Engineer: The target is a MaoC-like domain-containing protein from Bacillaceae, possibly just one domain of it.

Target sequence: MISFYEEMEIEITEHLVKQYAAVSGDTNPIHLLKAAANQAGFPIQVAHGMLSMAMGAKIISPLLLNGWMLSNYKMTFSSPLFVYDILRLKTEMVTQTNQRISLKAIGENQHRDRVVCGKIEFRNE

The starting binder is an 88-residue minibinder: RRVRVTITARFESREAMEAAMESAAEVLQGNPNAAEELKAKIRKLREKGIPVVFFEGLHRSEASGDVSGGVEKTVESDDPDDPLADLF

Predicted complex (target, then binder):
């Protein structure tokens, strides 16, 4: 039985948000233009949730290198993550069998506000 | 606030999982020229029926889930027009 604890910090930059928008095609102005974010009631542009998931996927690399297949990656967002925020993501193992691993994920911003929680599931083919 | 957005990405095959992970790593490198090359690569994978999960576009729907490729988005809100739902 093994223990899995990983932690990482991710800096949300304006460049990353623009690049993600260009690649994904999700060009909603609230991500790209401060004025649009202001009109929605936010002080600055907001990061895409899927960008946060893509950036956070790096935290599971050790399991992928050991042959596990990522089958389900689920995140529930409860607060916005802004350009220039730092996302601190932590994972810990919830269950492990020879065929499945399940991780719990928690993410906070630099002010220790909870932004996201999630569940990441793997299988062994 | 009052909005919770759940995004679920499901990977049907190791090929799709590997494509998504490689594409995410390339975006994180931040090379401006890489964006157009990655966009073209994702387009070719999509034409072959291999969705690159992290870069499939999403459209908000009511309380029901949005599905695009292997991605589902579920919004819980007491105001269905709340712009927070578009943030995630």

What does the site look like?

Analyst: The target offers a strand, S71 to F77, that pairs with the binder's first strand. Beside it lies a largely nonpolar helical surface including Y20, V23, M50 and M53. All structures and binding outcomes here are computed, not measured.

Engineer: What does M21F do in the binder's first helix?

Analyst: It ranks worse. Methionine contacts target A57 and L64; phenylalanine keeps A57 but trades L64 for I60, L70 and Y73. The rigid ring may crowd this spot, so the start remains the current lead.

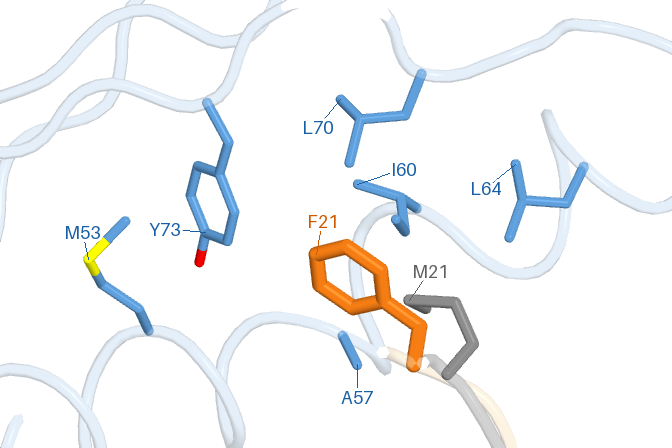
M21F near target A57, L64 and Y73, with the old side chain gray, the new one orange and target residues blue. Only one of the repeated predictions is pictured each time, with dashes for its possible hydrogen bonds; some don't hold up in repeat predictions, and the text doesn't count them.

Engineer: What about F55L in the binder's long loop, with L87A in its last helix?

Analyst: The ranking is about level. Binder position 55 keeps target V23 but loses Y20 and S24, while 87 swaps target I30 and F42 for V46. New contacts from the first helix may compensate.

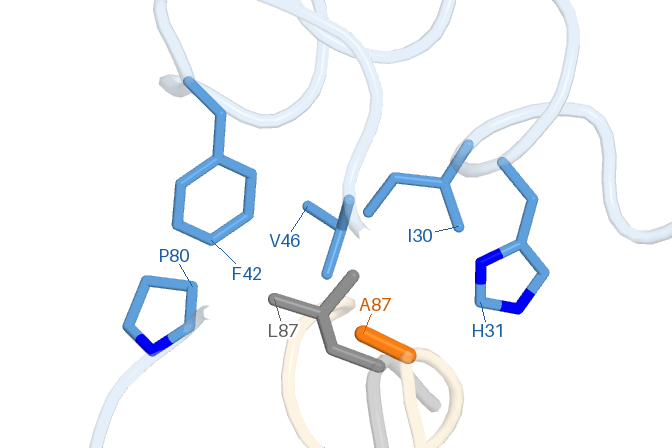
L87A with target I30, F42 and V46.

Engineer: And R14L, M21V and F55N together?

Analyst: That mutant ranks far worse, with no reliable placement on the target. Leucine cannot make binder R14's side-chain hydrogen bond to the target G67 backbone, and the other edits shrink nonpolar side chains. No single cause can be picked out.

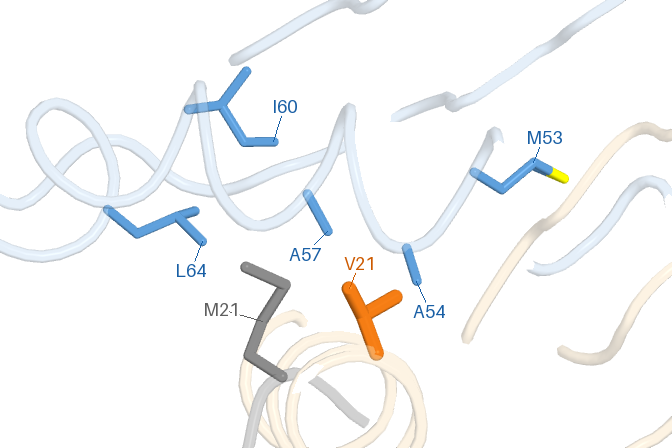
M21V with target A57 and L64.

Engineer: How does R14K fare with L38M in the second helix and F88H at the binder's tip?

Analyst: It comes out behind in the prediction. Lysine only grazes target G67 and M69, while methionine keeps target V23. Histidine leaves target F77, S79 and P80 to hydrogen-bond with D26. Losing arginine's bond or the nonpolar tip could be responsible.

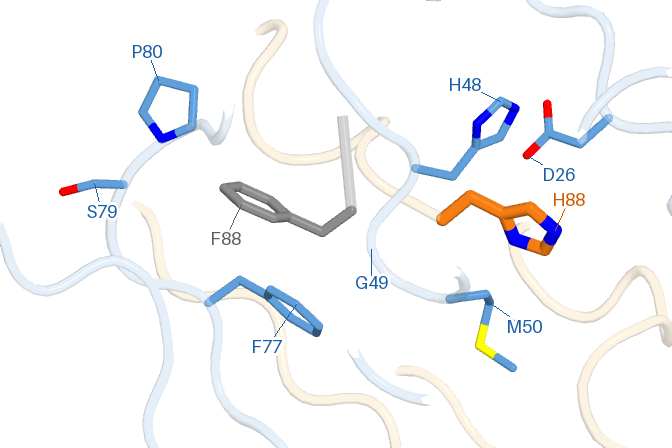
F88H with target D26, F77 and P80.

Engineer: What about F55H and L87S, plus V71F in the second strand?

Analyst: They are expected to hurt. Histidine abandons target Y20, V23 and S24 for M50, and binder F54 loses its backbone hydrogen bond to target Y20. F71 adds target M53 and S87 trades target I30 for V46, apparently without making up the loss.

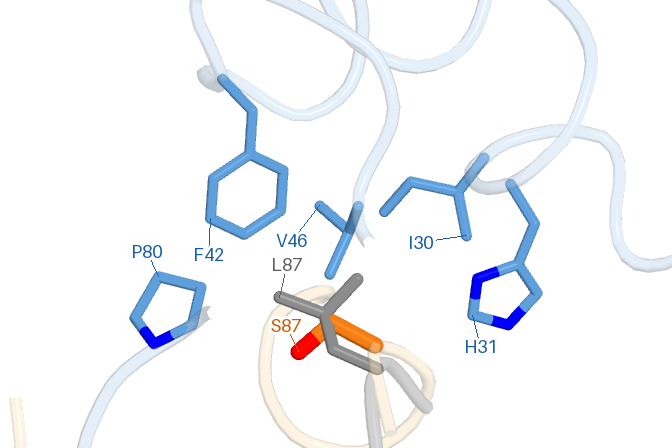
L87S with target I30, F42 and V46.

Engineer: And G30A, just after the first helix, with F55S and L87P?

Analyst: Predicted affinity is about unchanged. Alanine exchanges a backbone hydrogen bond to target H15 for contact with Q19. Serine barely reaches the target, and proline keeps only target F42. The ring at binder position 55 therefore seems dispensable here.

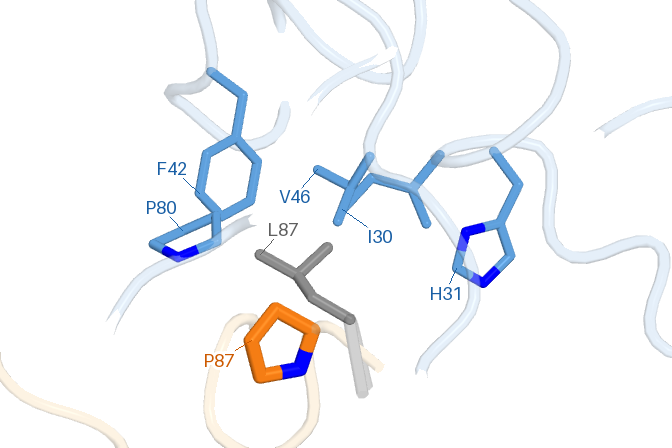
L87P with target I30 and F42.

Engineer: What happens with M17L, K39D and F54Y?

Analyst: Predicted affinity decreases sharply, and the placement becomes uncertain. In the current lead, binder M17 in the first helix meets target L64, M69 and L70, and loop residue F54 meets target M50, M53, A54, A57 and Y73. Branching or a hydroxyl might fit these nonpolar spots poorly. Binder K39 is peripheral, but its charge reversal could also matter.

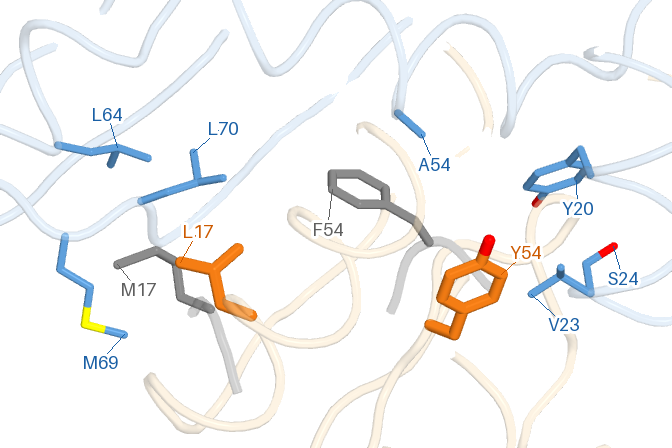
F54Y and M17L, overlaid on the earlier design's pose, with target Y20, A54, L64 and L70.

Engineer: How about T6K and R10Y in the first strand, with L38I?

Analyst: The mutant ranks about the same. Lysine loses threonine's hydrogen bond to target T76 but still touches K74 and T76. Tyrosine settles against target N72, and isoleucine keeps target V23. These positions look tolerant.

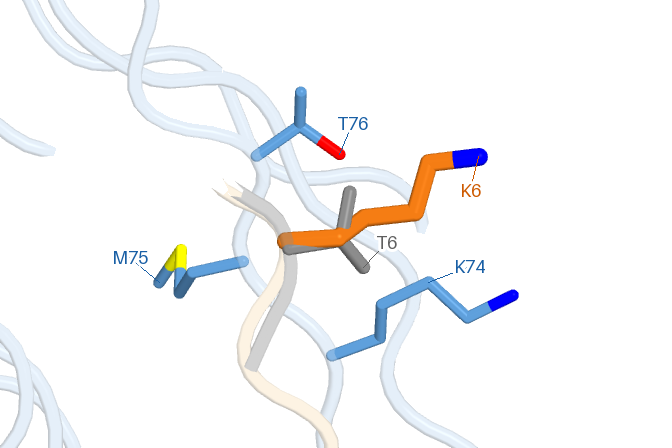
T6K with target K74 and T76.

Engineer: And D86L alone, in the last helix?

Analyst: It makes no real difference to the prediction. Aspartate only brushes target N28, and leucine finds no lasting partner. The current lead is still the start.

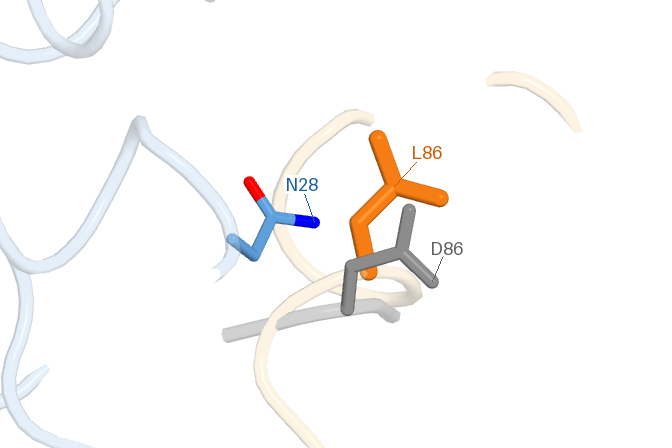
D86L with target N28.

Engineer: What does V27F do in the first helix?

Analyst: Predicted affinity increases, and this becomes the current lead. Valine hardly reaches the target, whereas phenylalanine nestles among target L16, Q19, Y20, V23 and L51. Filling that mostly nonpolar hollow probably outweighs losing binder G30's hydrogen bond to target H15.

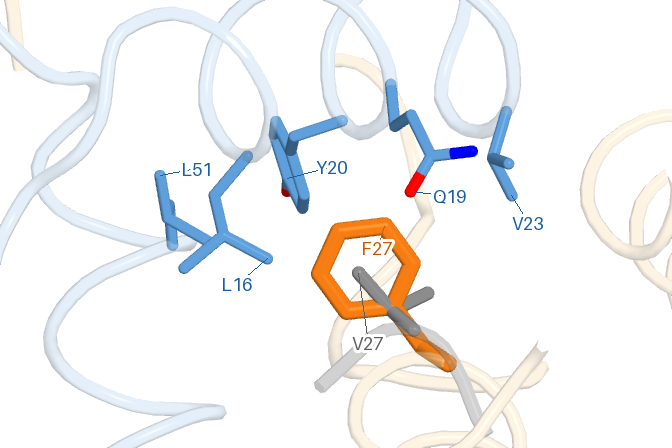
V27F with target L16, Q19, Y20, V23 and L51.

Engineer: What about M21D, L38P and F54L on that background?

Analyst: They come out far behind in the prediction. Aspartate loses target A57 and L64, and leucine retains only target Y73. Proline still touches target V23 but may distort the binder's helix. Charge beside a nonpolar patch and a lost ring are also plausible causes.

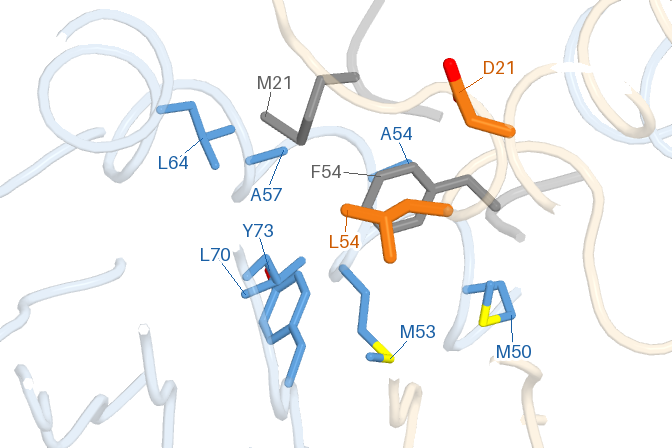
F54L and M21D with target M53, A57, L64 and Y73.

Engineer: And V5M in the first strand, with F27L?

Analyst: That ranks level with the current lead and is not kept. Methionine preserves the backbone pairing with target F77. Leucine loses target V23 and L51 but holds L16, Q19 and Y20, which may be enough here.

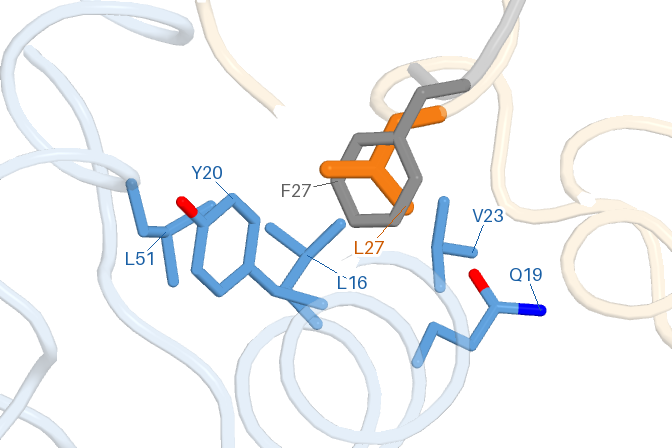
F27L with target L16, Q19, Y20, V23 and L51.

Engineer: How does L38Y fare alone?

Analyst: It ranks lower. Tyrosine touches target V23 just as leucine does, so the added bulk finds no new partner. The contacts don't clearly explain the drop.

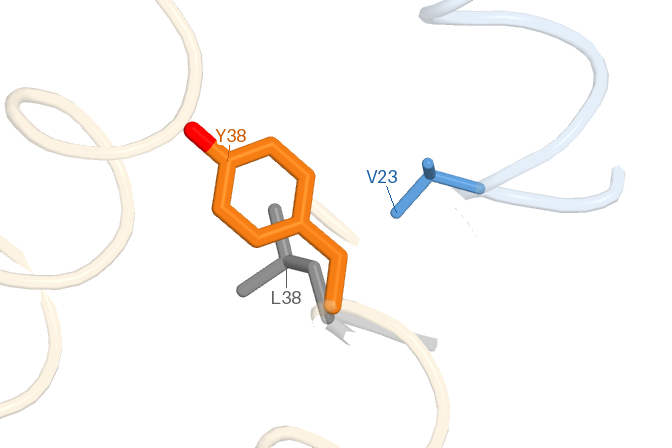
L38Y with target V23.

Engineer: What about V5L with F27G?

Analyst: The pair is expected to hurt badly, and no dependable complex emerges. Glycine removes the ring from the hollow by target Y20 and tends to weaken helices. It is the likelier cause, since binder position 5 pairs through its backbone, but it isn't isolated.

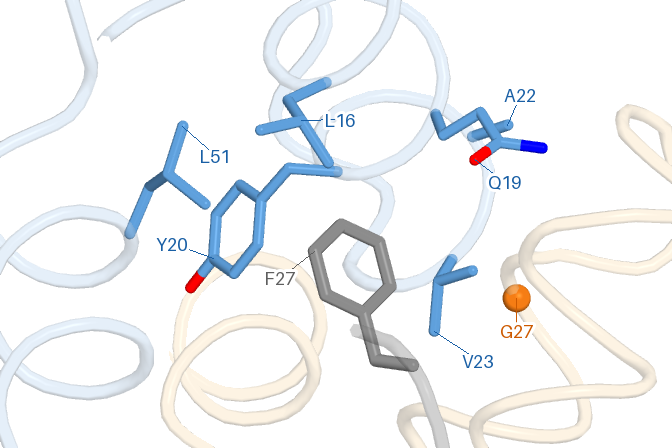
F27G, overlaid on the earlier design's pose, with target L16, Y20 and L51.

Engineer: And A9I in the first strand, with E12R in the following loop?

Analyst: This mutant ranks better and becomes the current lead. Isoleucine keeps the backbone bond to target Y73 and adds contact with M53; its branched shape also suits strands. Arginine, like glutamate, only skims target M69. The contacts point to A9I, though the charge change may contribute.

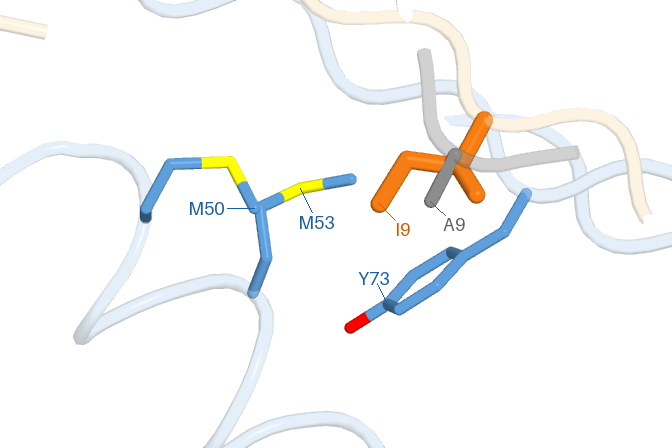
A9I with target M50, M53 and Y73.

Engineer: What does F11Q do at the end of that strand?

Analyst: Predicted affinity decreases. Glutamine still touches target L70, but the backbone hydrogen bond to target S71 disappears. The ring may help hold the strand's end in place.

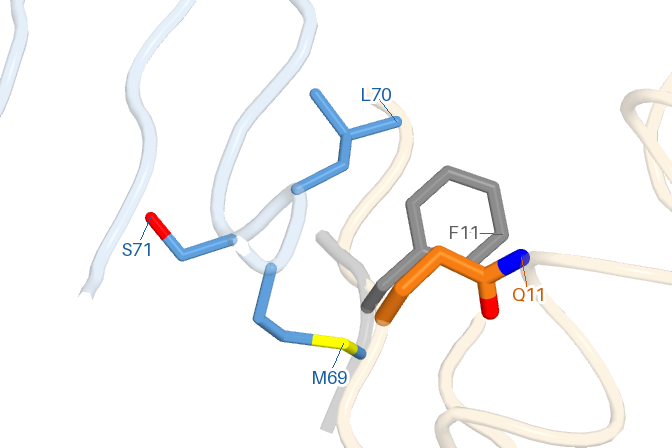
F11Q with target L70 and S71.

Engineer: How about I7V in the first strand, with M21V and L87I?

Analyst: They come out ahead in the prediction, giving a new current lead. Binder I87 moves from target I30 to V46, G49 and F77, with a backbone hydrogen bond to G49. Binder V7 gives up target M50 and F77, perhaps making room. V21 trades target L70 for S61. The credit can't be divided, but valine at 21 is evidently acceptable here, despite the earlier mutant containing it.

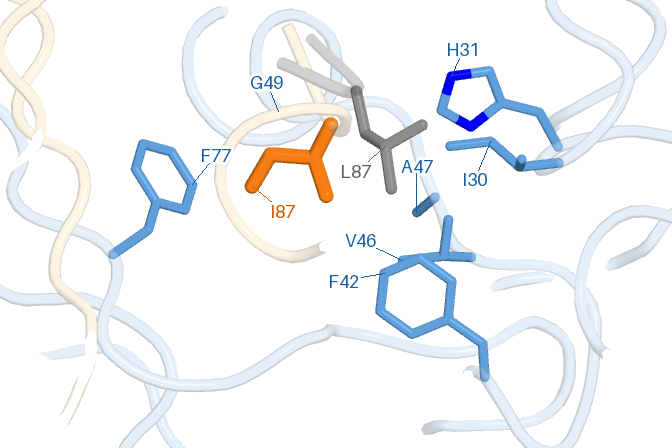
L87I with target I30, V46, G49 and F77.

Engineer: And V7F and I9E, with L84M in the last helix?

Analyst: That ranks worse. Phenylalanine adds target G49, M50 and F77, but glutamate loses side-chain contact with target M53 and Y73. Methionine trades target S78 and S79 for F42. Both backbone pairings survive, so crowding or a charge on this nonpolar face may be the cost.

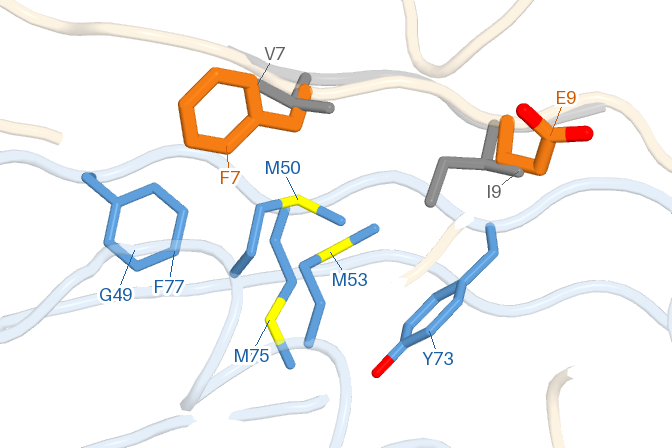
V7F and I9E with target M50, M53, Y73 and F77.

Engineer: What about R4Y in the first strand, F27L, and K39F in the second helix?

Analyst: The mutant ranks lower. Tyrosine adds target S78 and phenylalanine gains target V23, while leucine again loses target V23 and L51. Binder V21 also slips off target A57 and S61. F27L was tolerated earlier, so it can't simply take the blame.

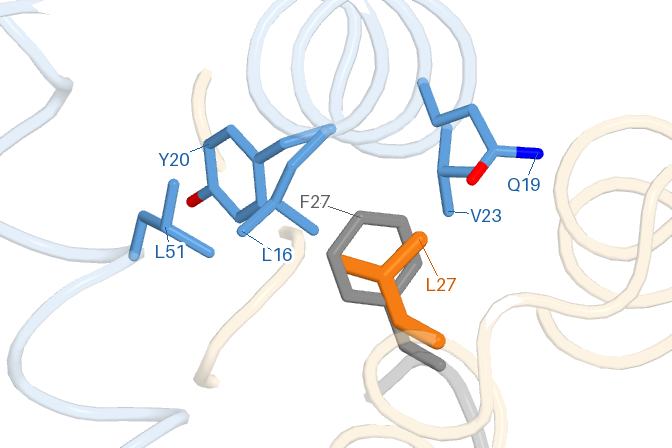
F27L with target L16, Y20, V23 and L51.

Engineer: Which design is best overall?

Analyst: The current lead, carrying I7V, A9I, E12R, M21V, V27F and L87I. It ranks far better than the start, with a confidently predicted interface.

Final sequence: RRVRVTVTIRFRSREAMEAAVESAAEFLQGNPNAAEELKAKIRKLREKGIPVVFFEGLHRSEASGDVSGGVEKTVESDDPDDPLADIF

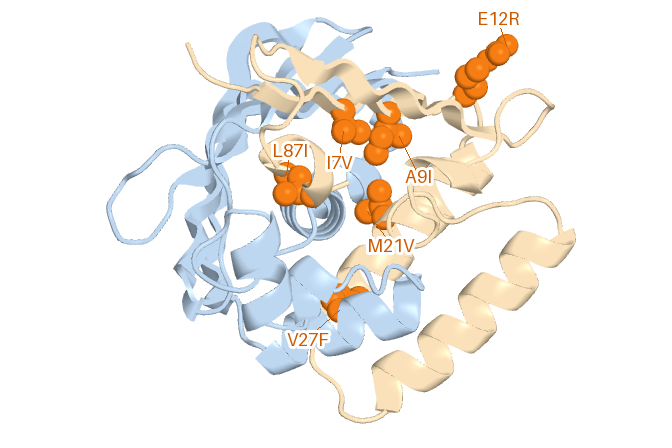
The final complex, with the target pale blue, the binder pale orange and side chains that differ from the start as orange spheres.

Engineer: So what does this target want from a binder?

Analyst: The predictions favor a strand whose positions 5, 7, 9 and 11 pair with target F77, M75, Y73 and S71, with branched nonpolar side chains at 7 and 9 and phenylalanine at 11. They favor a large nonpolar residue at binder 27, in the hollow by target Y20, and a modest one at 21. The best design also keeps M17 against target L64 and L70, R14 bonded to target G67 and E125, F54 over target M53 and Y73, and I87 and F88 beside target G49 and F77.

The predictions disfavor phenylalanine at binder 21, tyrosine at 38 and glutamine at 11. Less certainly, since these come with other edits, they disfavor acidic residues at 9 or 21, glycine at 27, and replacing R14 or F54.